Q: What is the target?

A: It is ThiS from Gammaproteobacteria, a small sulfur carrier protein used in thiamine biosynthesis.

Q: Here is the target sequence: MSRKTILLNGKPLKTDCKFLSEAIKEFIPSDRPYAIELNGIIIPRSDHLKTIITENDKIEIISAVGGG

And here is the starting design, an 86-residue minibinder: PSALGRRVIAAAEPKFRKLLDKFAKRFEKEYKEEDFSADDLLDEFAMSLQEILQPHLAQVPDDPEAQEQLFKVHREFLAGFIAILQ

Predicted complex (target, then binder):
């Protein structure tokens, strides 16, 4: 089964995506820095294309909070 | 969290702060360099922050509330450095 459920920033998401880079593409900011946590582990940007996501993976997209 | 959990969180926080201060200084020196990459610096900070986080998580394996608080504090420092880079 290629279709899976993951938790993205606390929300369930059904996806056919194999790789982390694919799964987060629509949710990451286009013009600001961000970090990715997969199951409590930071995944550096160089690893996004090769990191496989699986059923029930928990993904957090971390960006800046607050402004000045 | 338990008393041990609160102590573990309190011990981790200054280490996160020290790392943030170090990387903020690195950013101020490096951002004007021709080959500067904010993404690369952020990846390095995030990986270093995780190296601090993991031993503290290991001290509270049976305290999910302390673990969740450690992750929250960790993410606050990560978001703080992201804000510096913007």

Where does it sit on ThiS?

A: Its second and third helices cover a site that includes the target's strand residues A35, E37 and I62, its loop residues R32 to Y34, G40 to I42, P44, S63 and A64, and its helical R45. All structures and binding outcomes discussed here come from computation, not measurement.

Q: Trial 1 makes the mutations R26K, L49A and I82S in the binder. What happens?

A: Predicted binding is improved, and all three carry forward. Binder positions 26 and 49 have no lasting target contact before or after. In helix 3, I82 lies against the target's P33, Y34, I62, S63 and A64. Serine keeps the last two contacts and adds hydrogen bonds to the backbone of P33 and A64. These probably explain the gain, though I82S is not tested alone.

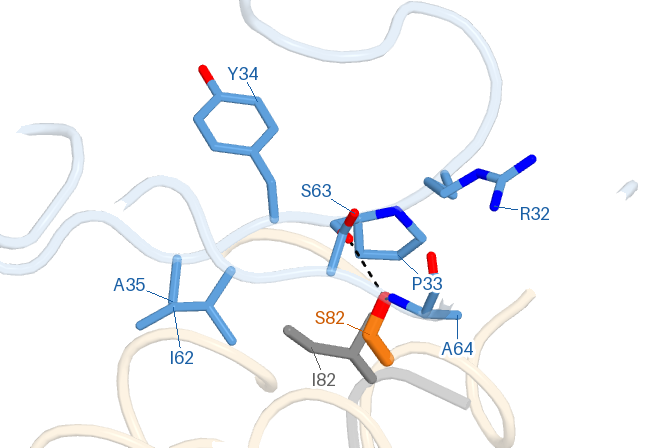
I82S near target P33, S63 and A64, with the old side chain gray, the new one orange and target residues blue. These views use one predicted model apiece and draw its polar contacts as dashes; the text goes by what most predictions agree on, which may be fewer bonds.

Q: What about L42R, A46L and Q86K in trial 2?

A: Computed binding goes down sharply, with no reliable placement of the binder. In helix 2, L42 normally rests on the target's P33, Y34 and A35, and A46 on its I42, while the terminal Q86 meets target R32. Charge and bulk may suit the nonpolar helix 2 contacts poorly, but no single mutation can be blamed.

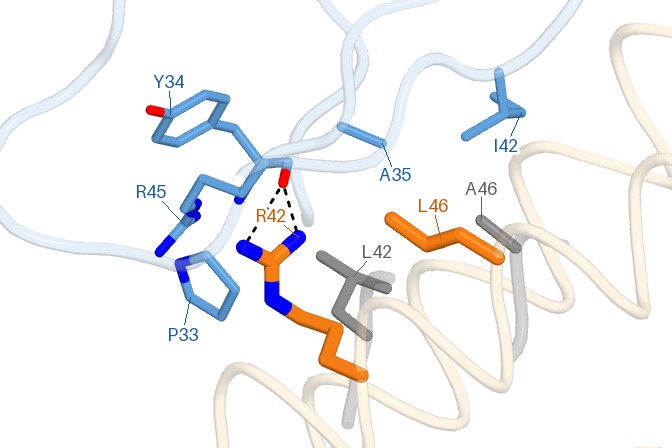
L42R and A46L beside target P33, Y34, A35 and I42.

Q: Trial 3 combines D43N, R75K and A83Q. How does it fare?

A: It is predicted to bind far more weakly, and its new contacts are uncertain. In the best design so far, D43 in helix 2 forms a salt bridge with target R45 and hydrogen-bonds to its backbone. In helix 3, R75 pairs with target E37, and A83 grazes target A64. Neutralizing one charged side chain and shortening the other could disturb both pairings.

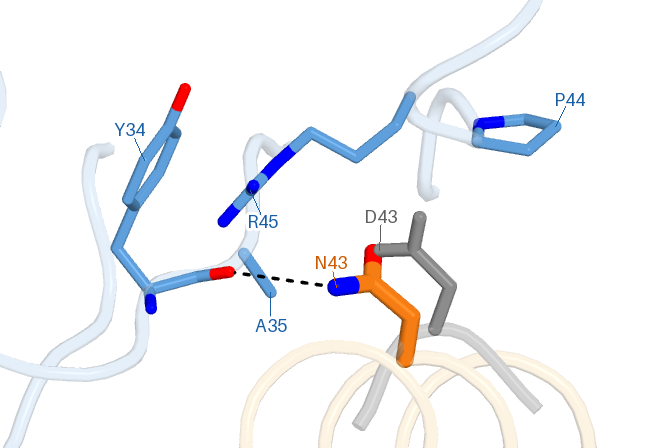
D43N beside target P44 and R45.

Q: And D39A alone, in trial 4?

A: Predicted binding is essentially unchanged, so D39 stays. Alanine at this helix 2 position still touches target R45 but gives up the salt bridge, which suggests that the charge pair adds little.

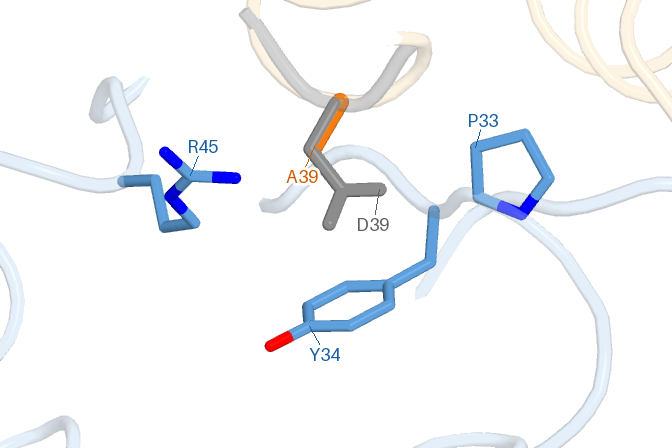
D39A with target P33, Y34 and R45.

Q: Trial 5 is L78I. What does it do?

A: Computed binding goes up, and I78 joins the best design so far. Both side chains reach from helix 3 to target I62, so the contacts do not explain the gain. Isoleucine branches closer to the backbone and may simply fit better.

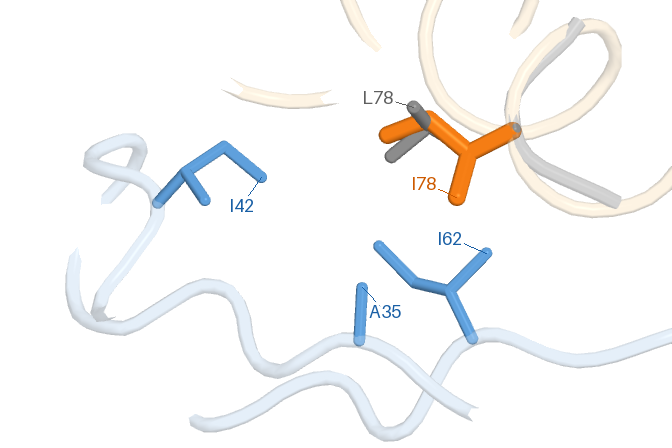
L78I among target A35, I42 and I62.

Q: How do L42I, D43E and A46L perform in trial 6?

A: Predicted binding is greatly reduced, and no dependable complex emerges. The original helix 2 residues meet the target's P33 to A35, I42, P44 and R45. Each mutation keeps its chemical class, so altered shape or size is the likelier problem.

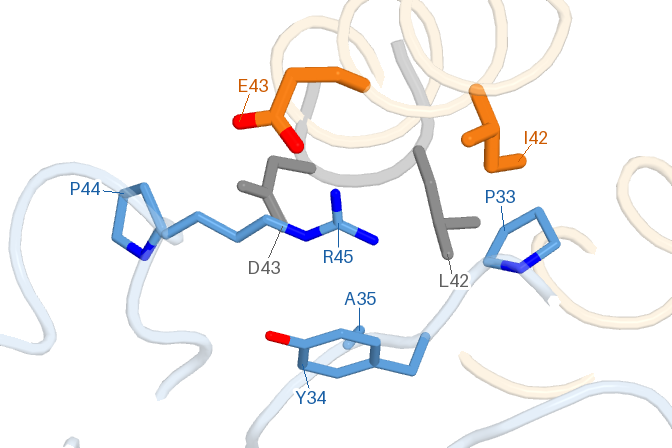
L42I and D43E near target P33, Y34, P44 and R45.

Q: What does D43R do in trial 7?

A: The variant is predicted to bind much more weakly. Aspartate sits against target P44 and hydrogen-bonds to the backbone of R45, whereas the arginine variant cannot be placed with confidence. A long, positive side chain is probably a poor substitute for a short hydrogen-bond acceptor beside another arginine.

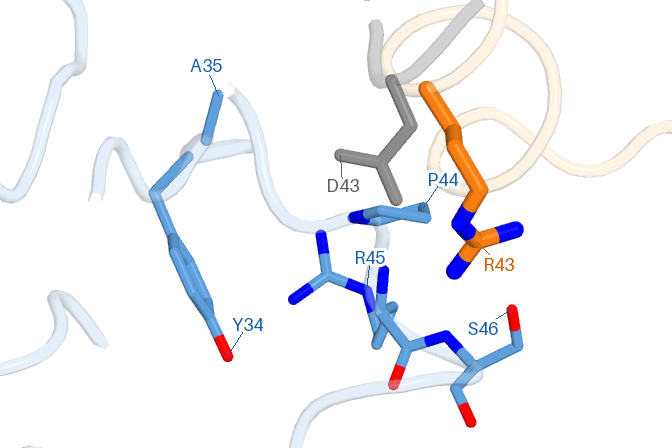
D43R laid onto the earlier design's pose, near target P44, R45 and S46.

Q: Trial 8 brings Y31A, D43E and S82I. What is the result?

A: Computed binding goes down. Binder position 31, in helix 1, has no steady target contact either way, and E43 keeps aspartate's contacts. I82 regains its broad nonpolar contact but loses serine's hydrogen bonds, while binder L42 loses target A35 and binder M47 loses target P44. This fits a preference for serine at 82 without isolating it.

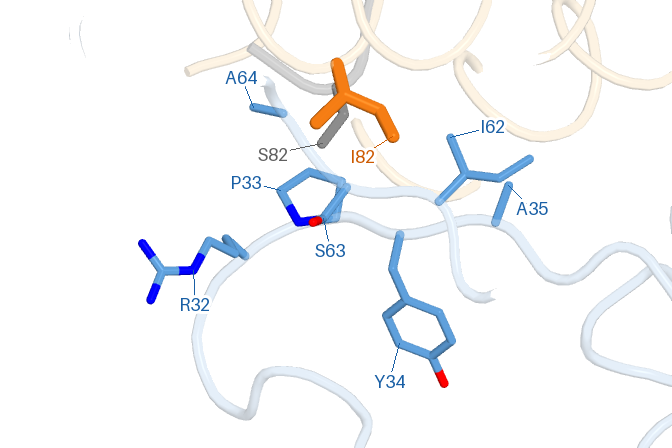
S82I among target P33, Y34, I62, S63 and A64.

Q: What follows from A38I, M47S and Q86M in trial 9?

A: Predicted binding is reduced. In helix 2, I38 makes fuller contact with target P33 than alanine does, and at the terminus M86 still meets target R32. However, M47 spans the target's I42 and P44, while serine only brushes I42. That lost nonpolar cover is a plausible cause.

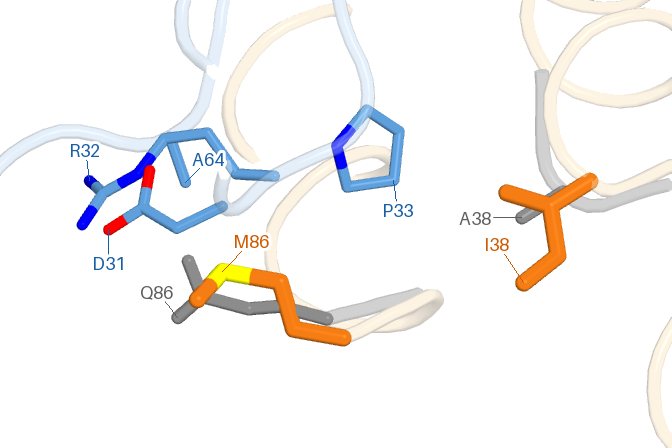
Q86M and A38I near target R32 and P33.

Q: And I78M, in trial 10?

A: Computed binding goes down steeply. Isoleucine rests against target I62, but methionine yields no trustworthy arrangement to compare. Since both are nonpolar, this position seems sensitive to shape, perhaps disfavoring a longer, flexible chain.

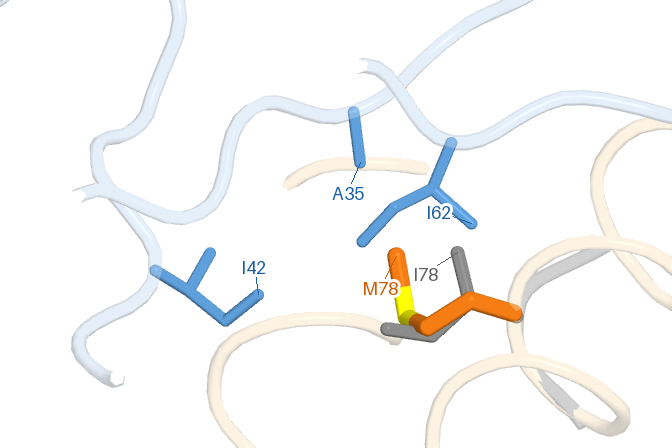
I78M laid onto the earlier design's pose, with target A35, I42 and I62.

Q: Trial 11 has D39H, I78F and L85W. How does that go?

A: This design is predicted to bind far more weakly, and its position on ThiS is unresolved. The replaced residues contact the target's R45, I62 and P33, respectively. Large aromatic rings at 78 and 85 might crowd helix 3 away, though the three effects cannot be separated.

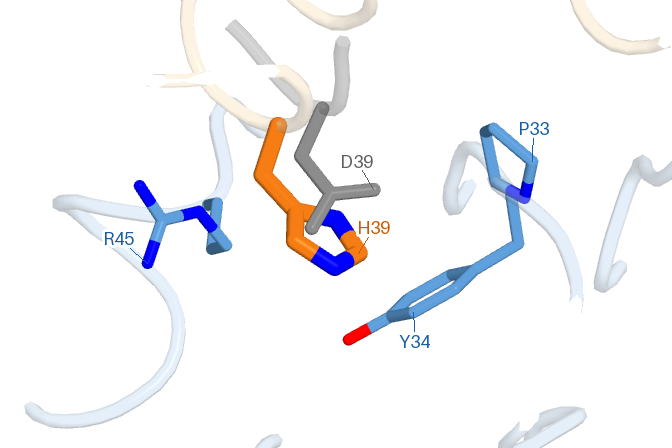
D39H with target P33, Y34 and R45.

Q: What about A46I, L85E and Q86V in trial 12?

A: Predicted binding is strongly reduced, leaving no credible new contacts to examine. Beforehand, A46 meets target I42, L85 target P33, and Q86 target R32. Extra bulk at 46 or a charge against the proline ring could each be costly.

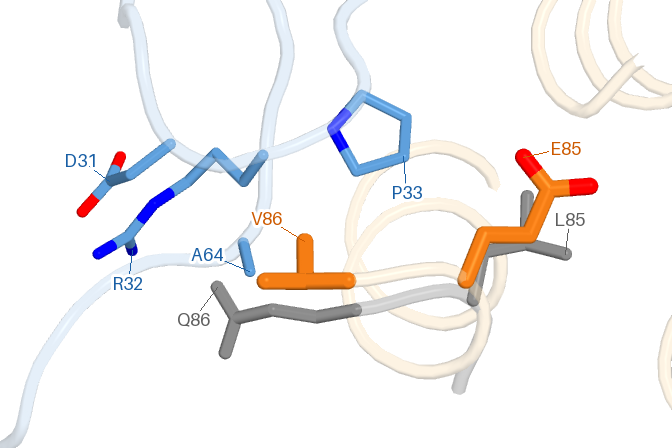
Q86V and L85E laid onto the earlier design's pose, near target R32 and P33.

Q: Trial 13 is D39S. What happens?

A: Computed binding stays about level, and D39 is retained. Serine remains against target R45, replacing the salt bridge with a hydrogen bond. As with alanine, the negative charge appears dispensable.

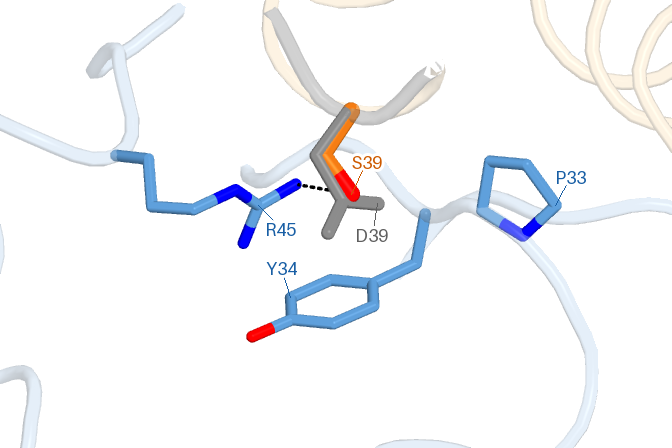
D39S beside target P33, Y34 and R45.

Q: And S82T in trial 14?

A: It is predicted to bind more weakly. Threonine keeps the hydrogen bond to the backbone of target A64, but touches target P33 without bonding to it. Its extra methyl group may prevent the hydroxyl from serving both partners.

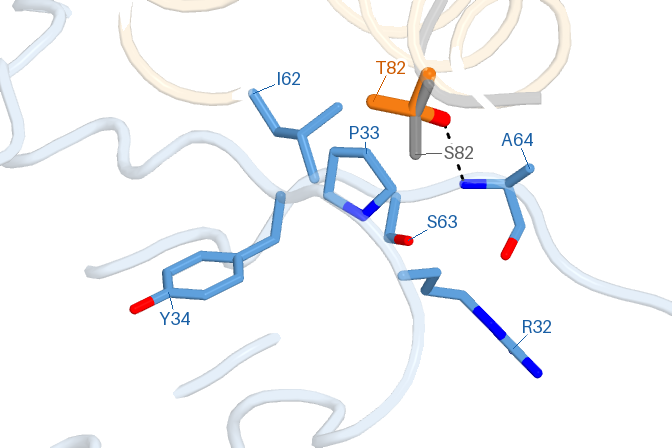
S82T near target P33, S63 and A64.

Q: Trial 15 combines F23Y, D39F and S82I. What is the outcome?

A: Predicted binding is reduced. Binder position 23, in helix 1, makes no stable contact with either side chain. F39 loses the salt bridge to target R45 but also reaches the target's P33 and Y34. I82 again trades hydrogen bonds for nonpolar contact, so touching more residues apparently does not compensate.

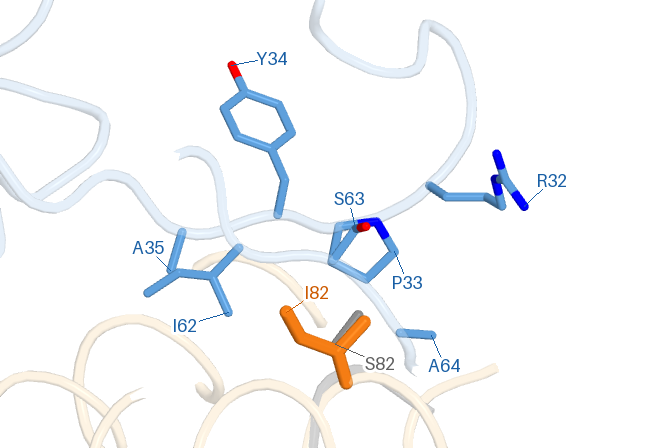
S82I beside target Y34, I62, S63 and A64.

Q: How about Q54G, A83S and Q86G in trial 16?

A: Computed binding goes down a long way, with no convincing bound structure. Q54 in helix 2 only skims the target's G40 and I41, A83 skims its A64, and Q86 leans on its R32. These modest contacts hardly explain so large a loss, although glycine at 54 could destabilize the helix.

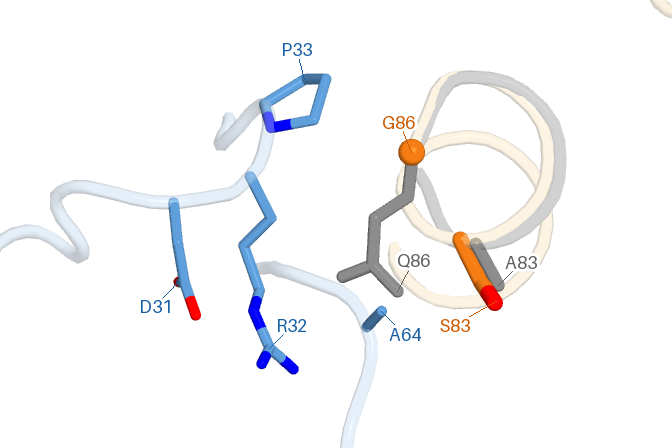
Q86G and A83S laid onto the earlier design's pose, near target R32 and A64.

Q: Trial 17 makes L42V, S82L and L85Y. What do they do?

A: The design is predicted to bind much more weakly. The shorter V42 keeps target P33 but no longer reaches Y34 or A35, and L82 replaces serine's hydrogen bonds with nonpolar contacts. Y85 still meets target P33, while binder Q86 loses target R32. The changes at 42 and 82 are the likeliest contributors.

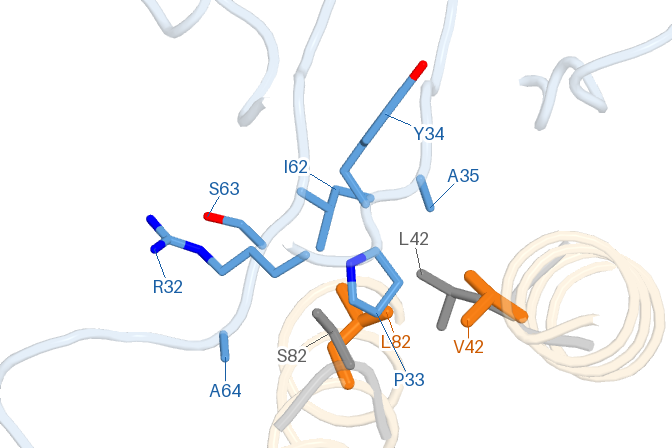
S82L and L42V among target P33, Y34, A35, I62 and A64.

Q: What comes of L42F, D43N and S82G in trial 18?

A: Predicted binding is greatly reduced. F42 keeps leucine's partners and extends to the target's I62 and S63. N43 leaves the target's P44 and R45 to bond with its Y34 backbone, and G82 scarcely reaches its A64. Binder L85 and Q86 also lose their usual partners, suggesting a shifted interface.

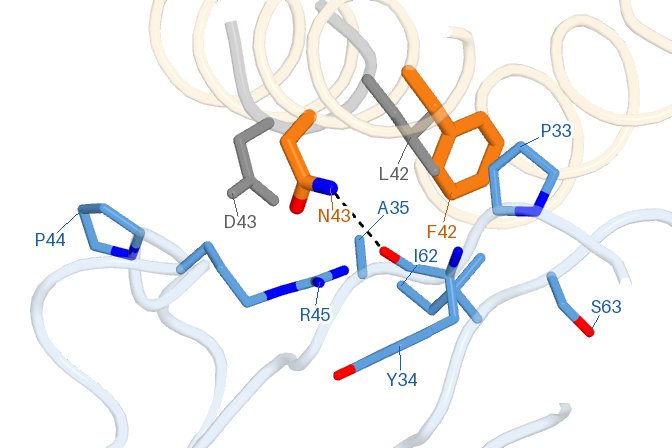
L42F and D43N near target Y34, P44, R45, I62 and S63.

Q: And S82P in trial 19?

A: Computed binding goes down sharply. Proline still lies against the target's S63 and A64, but serine's hydrogen bonds vanish and binder Q86 loses target R32. Besides lacking a hydroxyl, proline may distort the end of helix 3.

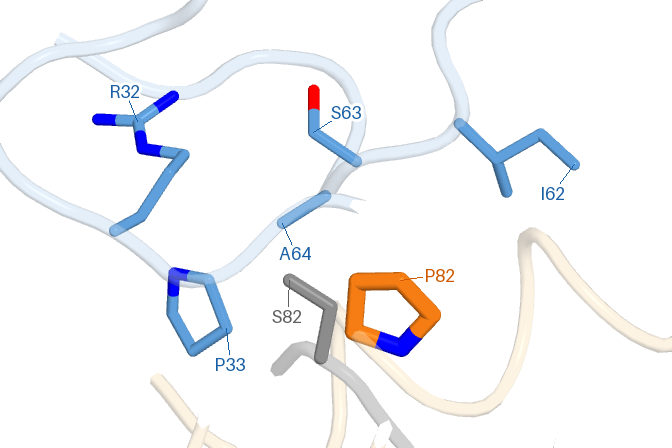
S82P with target R32, P33, S63 and A64.

Q: Which design is best overall?

A: The one from trial 5, carrying R26K, L49A, L78I and I82S. It is predicted to bind far more tightly than the start, with a confidently modelled interface.

Its sequence is: PSALGRRVIAAAEPKFRKLLDKFAKKFEKEYKEEDFSADDLLDEFAMSAQEILQPHLAQVPDDPEAQEQLFKVHREFIAGFSAILQ

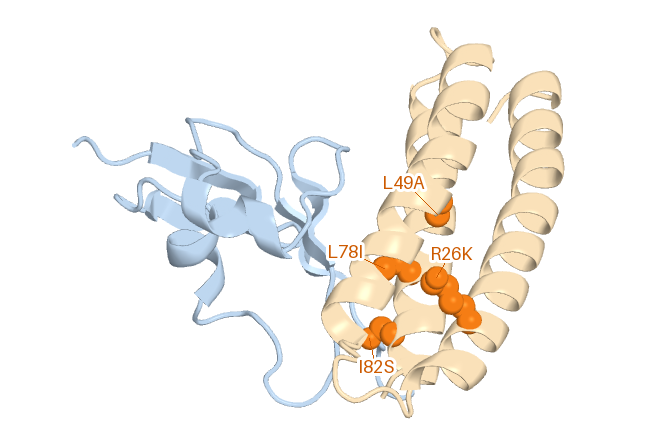
The final complex, with the target pale blue, the binder pale orange and side chains that differ from the start as orange spheres.

Q: What does this target want from a binder?

A: In helix 3, the predictions favor serine at 82, whose small hydroxyl side chain reaches the backbone of target P33 and A64, and isoleucine at 78 against target I62. In helix 2, they favor aspartate at 43 for the backbone of target R45.

With support only from combined mutations, they also favor leucine at 42 over the target's P33 to A35, a small A46 and nonpolar M47 against target I42, R75 opposite target E37, and L85 on target P33. Binder position 39 is more forgiving, accepting alanine or serine.

The predictions argue against arginine at 43, methionine at 78, and proline or even threonine at 82, and more tentatively against bulk at 46. Overall, they favor closely fitting nonpolar side chains and hydrogen bonds to the target's backbone over simply covering more surface.